Mutations in an antibody Fv against a Pseudomonadota thioesterase

The target thioesterase: MSEWVNTFKGAVLASEYDGATHMNSRMYVSRFDQATWGLLHAIGLTPATMKQQALRVATVRQNYQYLRELRGGELVQIRSGFLAVGEKYFRFLHQMTDAESGALLATADFVAVLASLERNESVPLPPALQEKARRHLVGGDAPPAALPS

The starting Fv, with heavy and light chains each numbered sequentially: VH: EVQLQESGPSLVKPSQTLSLTCSVTGDSLLRDYWSWIRKFPGNKLEYMGYIRGDGSTNYHPSLKSRISITRDTSKNQYYLQLNSVTTEDTATYYCARGDGDYWGQGTSVTVSS VL: DIVLTQSPATLSVTPGDSVSLSCRASQSVDVLLHWYQQKSHESPRLLIKYAQKLESGIPSRFSGSGSGTDFTLSINSVETEDFGMYFCQQFFSSPYTFGGGTKLEIK

The predicted pose of the binder on its target:
Amino acid sequence: MSEWVNTFKGAVLASEYDGATHMNSRMYVSRFDQATWGLLHAIGLTPATMKQQALRVATVRQNYQYLRELRGGELVQIRSGFLAVGEKYFRFLHQMTDAESGALLATADFVAVLASLERNESVPLPPALQEKARRHLVGGDAPPAALPS
Amino acid sequence: EVQLQESGPSLVKPSQTLSLTCSVTGDSLLRDYWSWIRKFPGNKLEYMGYIRGDGSTNYHPSLKSRISITRDTSKNQYYLQLNSVTTEDTATYYCARGDGDYWGQGTSVTVSS
Amino acid sequence: DIVLTQSPATLSVTPGDSVSLSCRASQSVDVLLHWYQQKSHESPRLLIKYAQKLESGIPSRFSGSGSGTDFTLSINSVETEDFGMYFCQQFFSSPYTFGGGTKLEIK
């Protein structure tokens, strides 16, 4: 059974939109970035452990979908999980929903690598990290045979 | 500045073991990962495998039964051992750092009776 | 194994021309594809990481595009030092395979 991680919950405040009653795309992206930290923490990639091991996570592809506009006063939630875990990469998905209605508001689909902090050079994922990430694969137990582009 | 240099025999007989050394200066083998890649006659490249800074390895599946990648961190060298070679193993062998931002010059190895 | 098919096999151009080199994967590799250059009697040189990220020290006339199965290396205004072999490599799935290469040569 795949297990989504709750990675963000927060309201859309009046101070956060662009004066036209709607939240701009930068506010979606900032919440997805916070959700990324939440997901990484769930698999043991914390700021402390990454600093100790001189590692960082580098995102190499970001795809966003903005499906519904937000207004001030709405509460949003993000849940996150992995779509693929390879030897040298992981792919993960964030889903932003309206906390009251459950309506899907936006998604973010990321591909990332683990990189040396000192050299901007990618490194293969340690096997223990791969195992932890695979516990949060969403969409089934079988590895993807091929992903559509 | 990072430098990699391959060394070893240029001629090996069939059924013997090919052993190559990569000497690394300007960087530590304890970081990143370190690869062996070979280029066959006709410009076909094959990624053979790597060793991580923690010593763990990953090998091309077709080579897994006869390849070994090891290291000596005190000499800052890592090694390729390929057992039971045939003429099909004739190639130029390269060592490379990580995603190939630094490569050795390559060493030509011929497998022949 | 994921097969990478590069085309054309040979491309003859005059310096100053702009060119595009194709790499097609037998199945999706997302953006997990690198491009290398190898000149005669030299070691390979990394040009592009993750389909489109230019490696440090590589001239801006090089660019990469694509995702999934279709990838392009573009050279805007070819210079004399650009002639040689170009290879793509995927690292989506082991074994990590290379394309057969495109030879860029002077017309």

All structures and outcomes described here are unverified predictions, computed rather than measured.

1. The predicted outcome of heavy N58->Y/light Q27->Y was essentially no change in engagement of the target, and the starting design was kept. Heavy N58, in CDR-H2, had hydrogen-bonded to target E87. The tyrosine still lay against E87 but lost that bond, while light position 27 made no lasting contact with either side chain. The bond may have been dispensable because heavy Y50 and light Y96 also donated to E87.

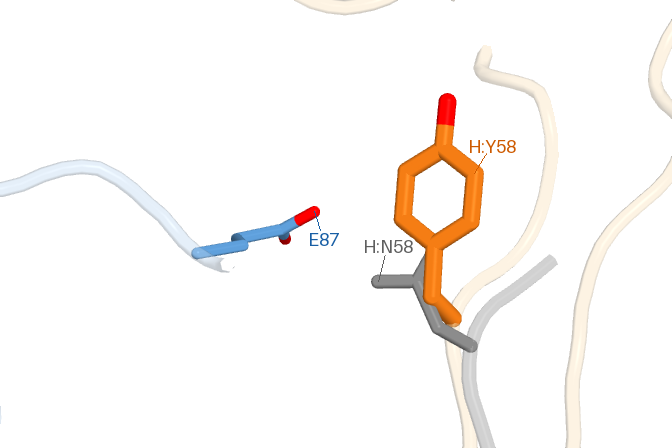
Heavy N58->Y beside target E87, with the old side chain in gray, the new one in orange and target residues in blue. Throughout, dashed lines are the polar contacts of just the one model drawn; some don't hold up in repeat predictions, and the text doesn't count them.

2. In simulations, the heavy Y33->E/light D30->S candidate bound far less favorably than the best design so far and could not be placed reliably on the target. Heavy Y33, in CDR-H1, had hydrogen-bonded to target K88 and rested against K88, V123 and P124. Light D30, in CDR-L1, had formed a salt bridge with target R61. Glutamate lacks the ring's broad surface and serine lacks the charge, so either mutation could have been responsible.

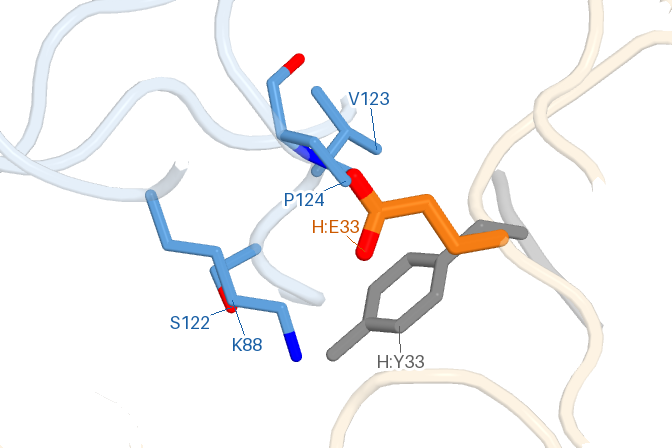
Heavy Y33->E, laid onto the earlier design's pose, with target K88, S122, V123 and P124.

3. Predicted affinity for heavy R52->I/light S28->V was severely compromised, and the model found no dependable binding arrangement. Heavy R52, in CDR-H2, had lain along target P124 and P126 and donated a hydrogen bond to the P124 backbone, which an isoleucine side chain cannot do. Light S28 had only grazed target S149, making the heavy mutation the likelier cause.

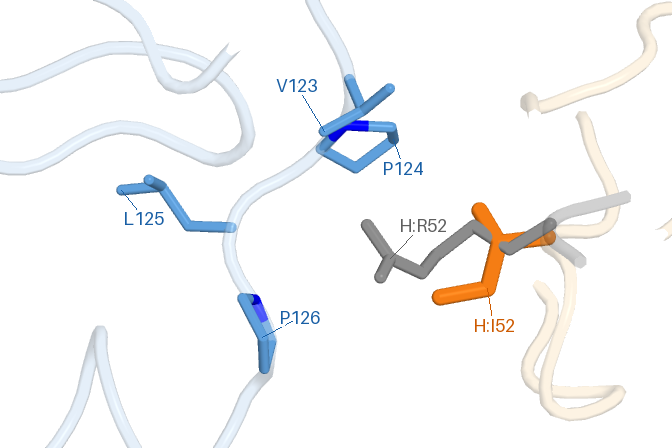
Heavy R52->I beside target V123, P124, L125 and P126.

4. The heavy R52->I/light Q27->I candidate was computed to bind far less strongly than the best design so far, again with an uncertain position on the target. Light Q27 had made no persistent contact and had already tolerated tyrosine. Seeing the same loss with different partner mutations strengthened the inference that heavy position 52 needed arginine's reach or polar tip, although R52->I was never tested alone.

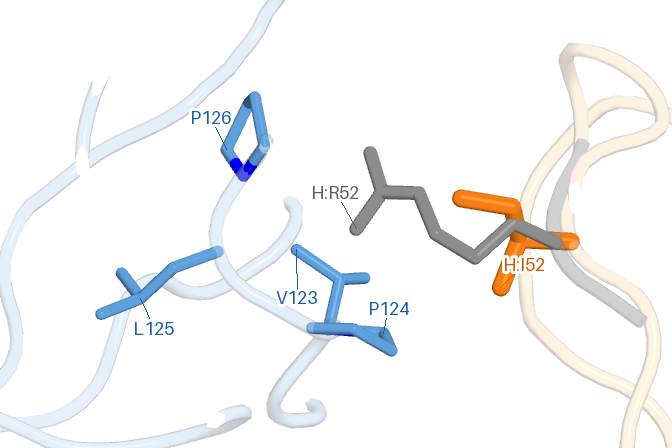
Heavy R52->I with the target stretch from V123 to P126.

5. With light V31->A/light F91->I, the Fv was expected to bind much less avidly, and its placement became unreliable. Light V31, in CDR-L1, had fitted against target V60 and R61, and light F91, in CDR-L3, against target K88. Both replacements were smaller and still nonpolar, which suggested that hydrophobic character could not make up for lost volume or shape at one or both sites.

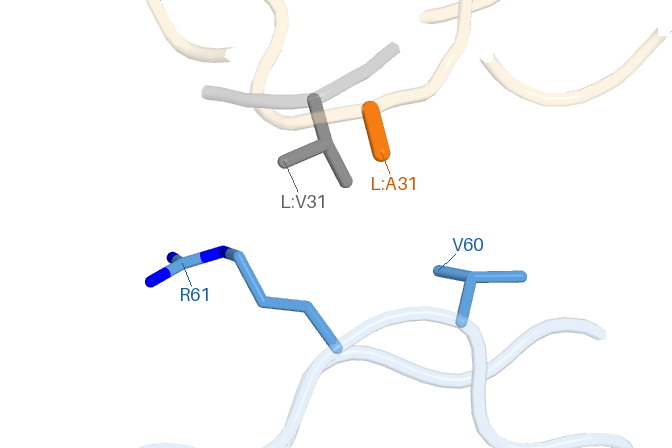
Light V31->A beside target V60 and R61.

6. Swapped into the best design so far, light D30->L/light Y96->R greatly impaired predicted binding and left no well-defined complex. Leucine removed the charge that had paired light D30 with target R61. Light Y96, in CDR-L3, had hydrogen-bonded to target E87 and leaned on K88. An arginine there might pair with E87, but it would also bring a positive charge near K88. The two effects could not be separated.

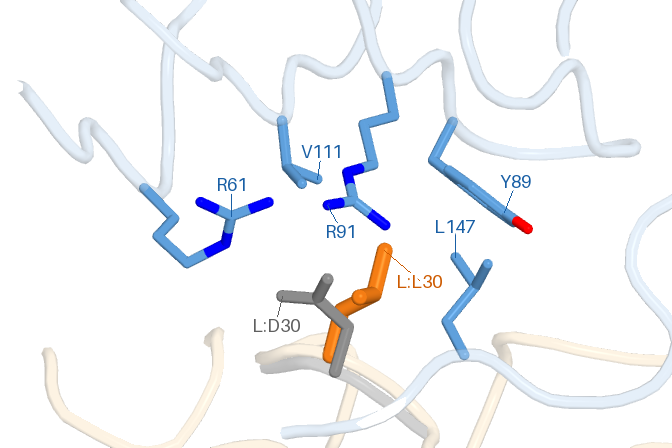
Light D30->L, laid onto the earlier design's pose, with target R61, Y89, R91, V111 and L147.

7. The predicted outcome of light K53->F/light F92->L was an improvement, and this candidate became the best design so far. In CDR-L2, light K53 had hydrogen-bonded to the backbone of target T59, whereas the phenylalanine settled against V60, a nonpolar partner suited to its ring. In CDR-L3, leucine preserved the contact that light F92 had made with target Y89. Heavy R97 also gained a salt bridge with target E121. Any of these changes may have contributed.

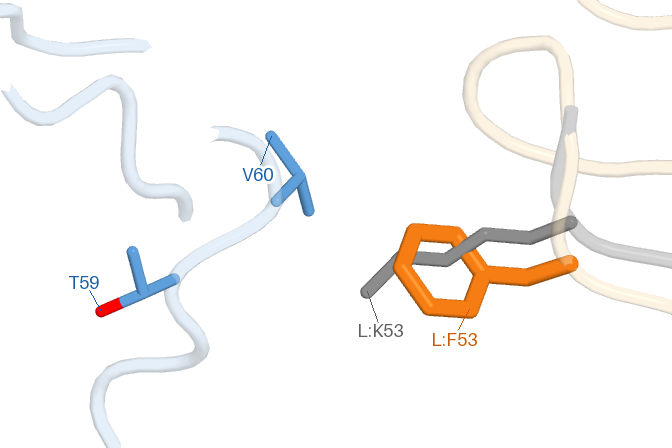
Light K53->F beside target T59 and V60.

8. In simulations, heavy Y33->E/light V31->F bound far less favorably than the best design so far, with no trustworthy placement. The glutamate again removed the heavy-chain ring that had covered target K88, V123 and P124. The phenylalanine added bulk where light V31 had met target V60 and R61, and may have crowded that site. Since Y33->E had already accompanied a large loss, this candidate said little about light position 31 itself.

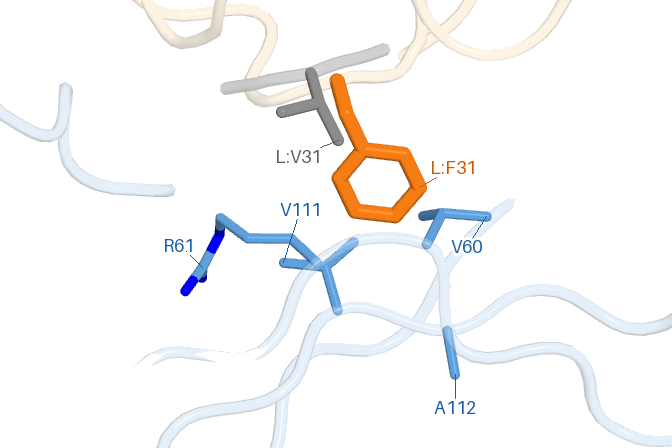
Light V31->F, laid onto the earlier design's pose, with target V60, R61, V111 and A112.

9. Predicted affinity for heavy G100->A/light L92->H was improved, and both mutations were carried forward. Light L92 had rested against target Y89, and with histidine the contact became a backbone hydrogen bond to that residue. Heavy position 100, in CDR-H3, made no lasting contact before or after, though alanine may have restricted the loop's flexibility. The Fv also shifted on the target. Heavy D32 left R119 to form a salt bridge with K88 and touch P124, heavy R31 lost its salt bridge with E118, and heavy D27 came near the like-charged E121. With so much rearranged, the gain could not be assigned to either mutation.

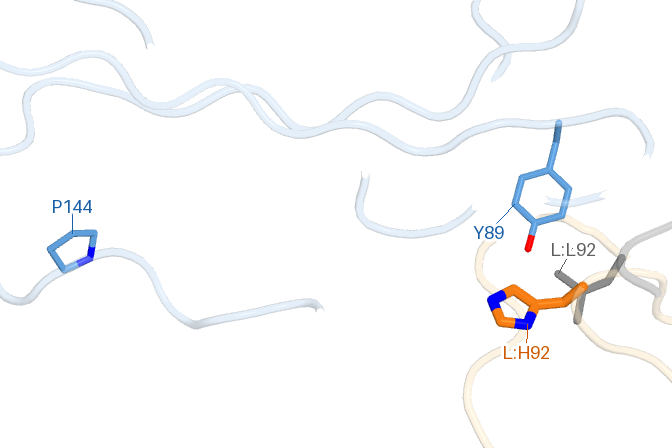
Light L92->H with target Y89 and P144.

10. The light V31->L/light L32->G candidate was computed to bind far less strongly than the best design so far, and its orientation was unresolved. In the shifted complex, light V31 had touched target R61 and V111, and light L32 had touched Y89 and V111. The mutations enlarged one side chain and deleted its neighbor, probably spoiling a close nonpolar fit around V111. Glycine may also have loosened CDR-L1.

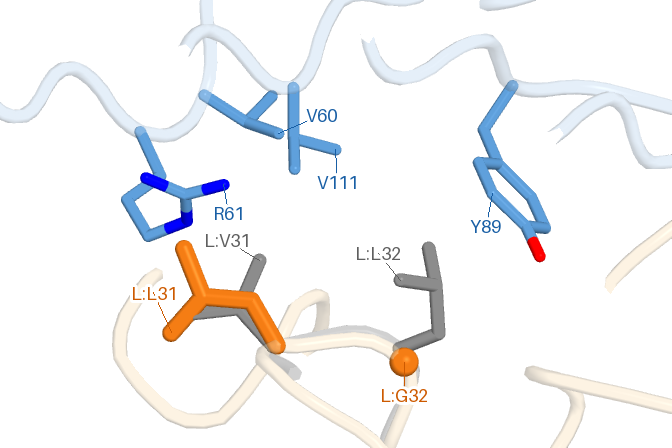
Light V31->L/light L32->G, laid onto the earlier design's pose, with target V60, R61, Y89 and V111.

11. With light D30->A/light L32->G, the Fv was expected to bind much less avidly, and no convincing complex emerged. Light D30 had by then been bridging both target R61 and R91, which alanine could not do, and glycine again removed the leucine's contacts with Y89 and V111. Serine, leucine and alanine at light position 30 had all accompanied large losses, consistent with a need for negative charge, though each came with another suspect mutation.

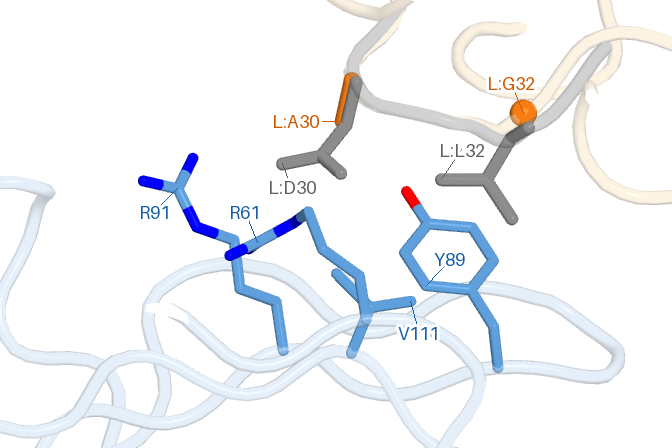
Light D30->A/light L32->G, laid onto the earlier design's pose, with target R61, Y89, R91 and V111.

12. Swapped into the best design so far, heavy D99->E/light F53->G left predicted binding about the same and was not adopted. Heavy D99, in CDR-H3, had only brushed target K88, but the longer glutamate reached it and formed a salt bridge. Glycine gave up the contact of light F53 with target V60, and light V31 and L32 both lost touch with V111. The new ion pair may have offset these losses, or neither mutation may have mattered much.

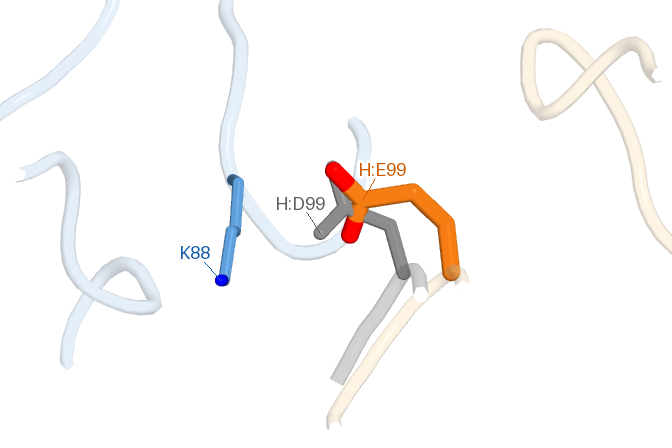
Heavy D99->E beside target K88.

13. The predicted outcome of light V31->F/light H92->K was a large loss, with the Fv no longer reliably positioned. Phenylalanine replaced the compact valine lying against target R61 and V111. Lysine replaced the histidine that had made the backbone hydrogen bond with target Y89, adding positive charge near a basic surface. Crowding and repulsion were both plausible causes.

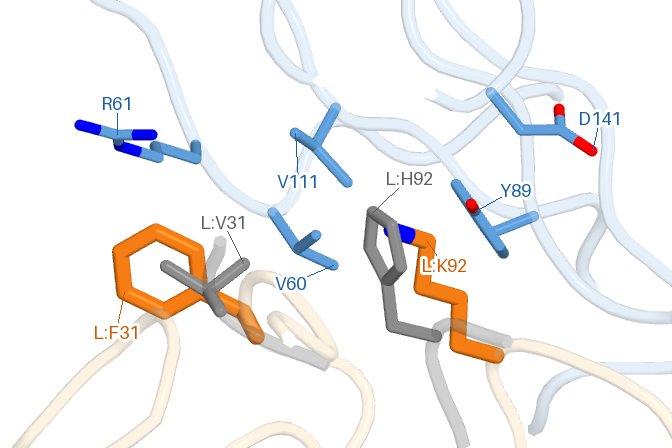
Light V31->F/light H92->K with target V60, R61, Y89, V111 and D141.

14. In simulations, light L32->A/light F91->L bound far less favorably than the best design so far. The alanine still touched target Y89 but no longer reached V111, while light position 91 only grazed Y89 before and after. Light D30 and V31 lost their close packing with target R61, and light H92 lost its backbone hydrogen bond. New contacts of light D30 with target R91 and light Y50 with target Y89 evidently did not compensate. As with glycine, shortening light L32 may have undermined the surrounding fit, although a role for F91->L could not be excluded.

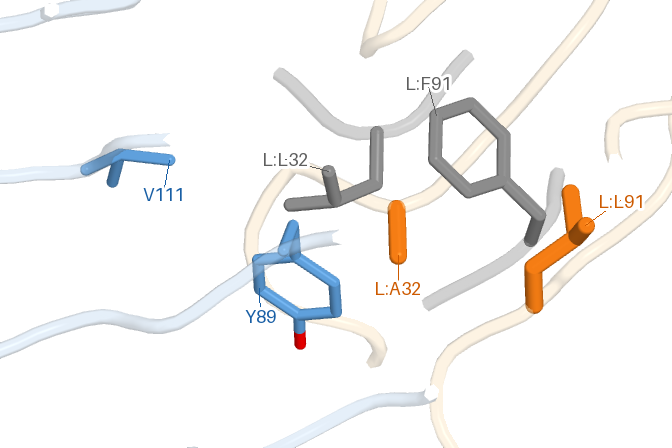
Light L32->A/light F91->L with target Y89 and V111.

The best design overall was candidate 9, predicted with a confident interface to bind far better than the starting Fv. It differed from the start by heavy G100->A/light K53->F/light F92->H.

Its sequence: VH: EVQLQESGPSLVKPSQTLSLTCSVTGDSLLRDYWSWIRKFPGNKLEYMGYIRGDGSTNYHPSLKSRISITRDTSKNQYYLQLNSVTTEDTATYYCARGDADYWGQGTSVTVSS VL: DIVLTQSPATLSVTPGDSVSLSCRASQSVDVLLHWYQQKSHESPRLLIKYAQFLESGIPSRFSGSGSGTDFTLSINSVETEDFGMYFCQQFHSSPYTFGGGTKLEIK

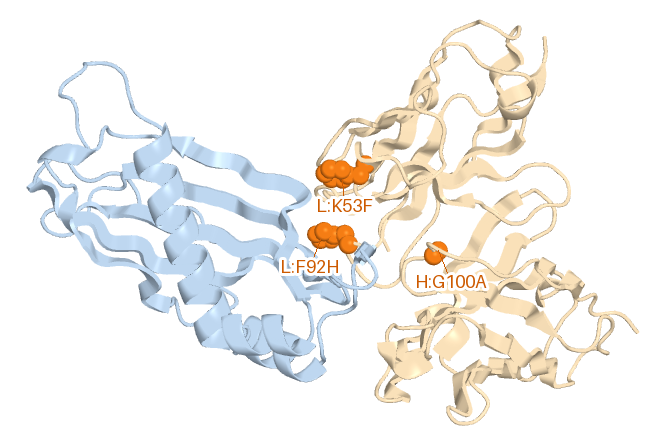
The final complex, with the target in pale blue, the Fv in pale orange and the side chains that differ from the start as orange spheres.

The predictions favored a binder that met this target's charged residues with opposite charges and fitted its nonpolar patch closely. On the light chain, that meant an acid at position 30 for target R61 and R91, a compact valine at 31 and a full-length leucine at 32 around target V111 and Y89, and a tyrosine at 50 against target V60 and V113. Histidine at light 92 and phenylalanine at light 53 belonged to the best combination, though the latter appeared replaceable.

On the heavy chain, the favored arrangement surrounded target E87 and K88, with the ring of Y33 against both, a hydrogen bond from Y50 and a salt bridge from R52 to E87, and a salt bridge from D32 to K88. Heavy D27 and R97 paired with target R119 and E121, respectively.

Because mutations always came in pairs, the cautions remain inferences. The predictions argued against neutralizing light D30, resizing light V31, shortening light L32 or F91, introducing positive charge at light 92 or 96, and replacing heavy Y33 with an acid or heavy R52 with a short hydrophobic side chain.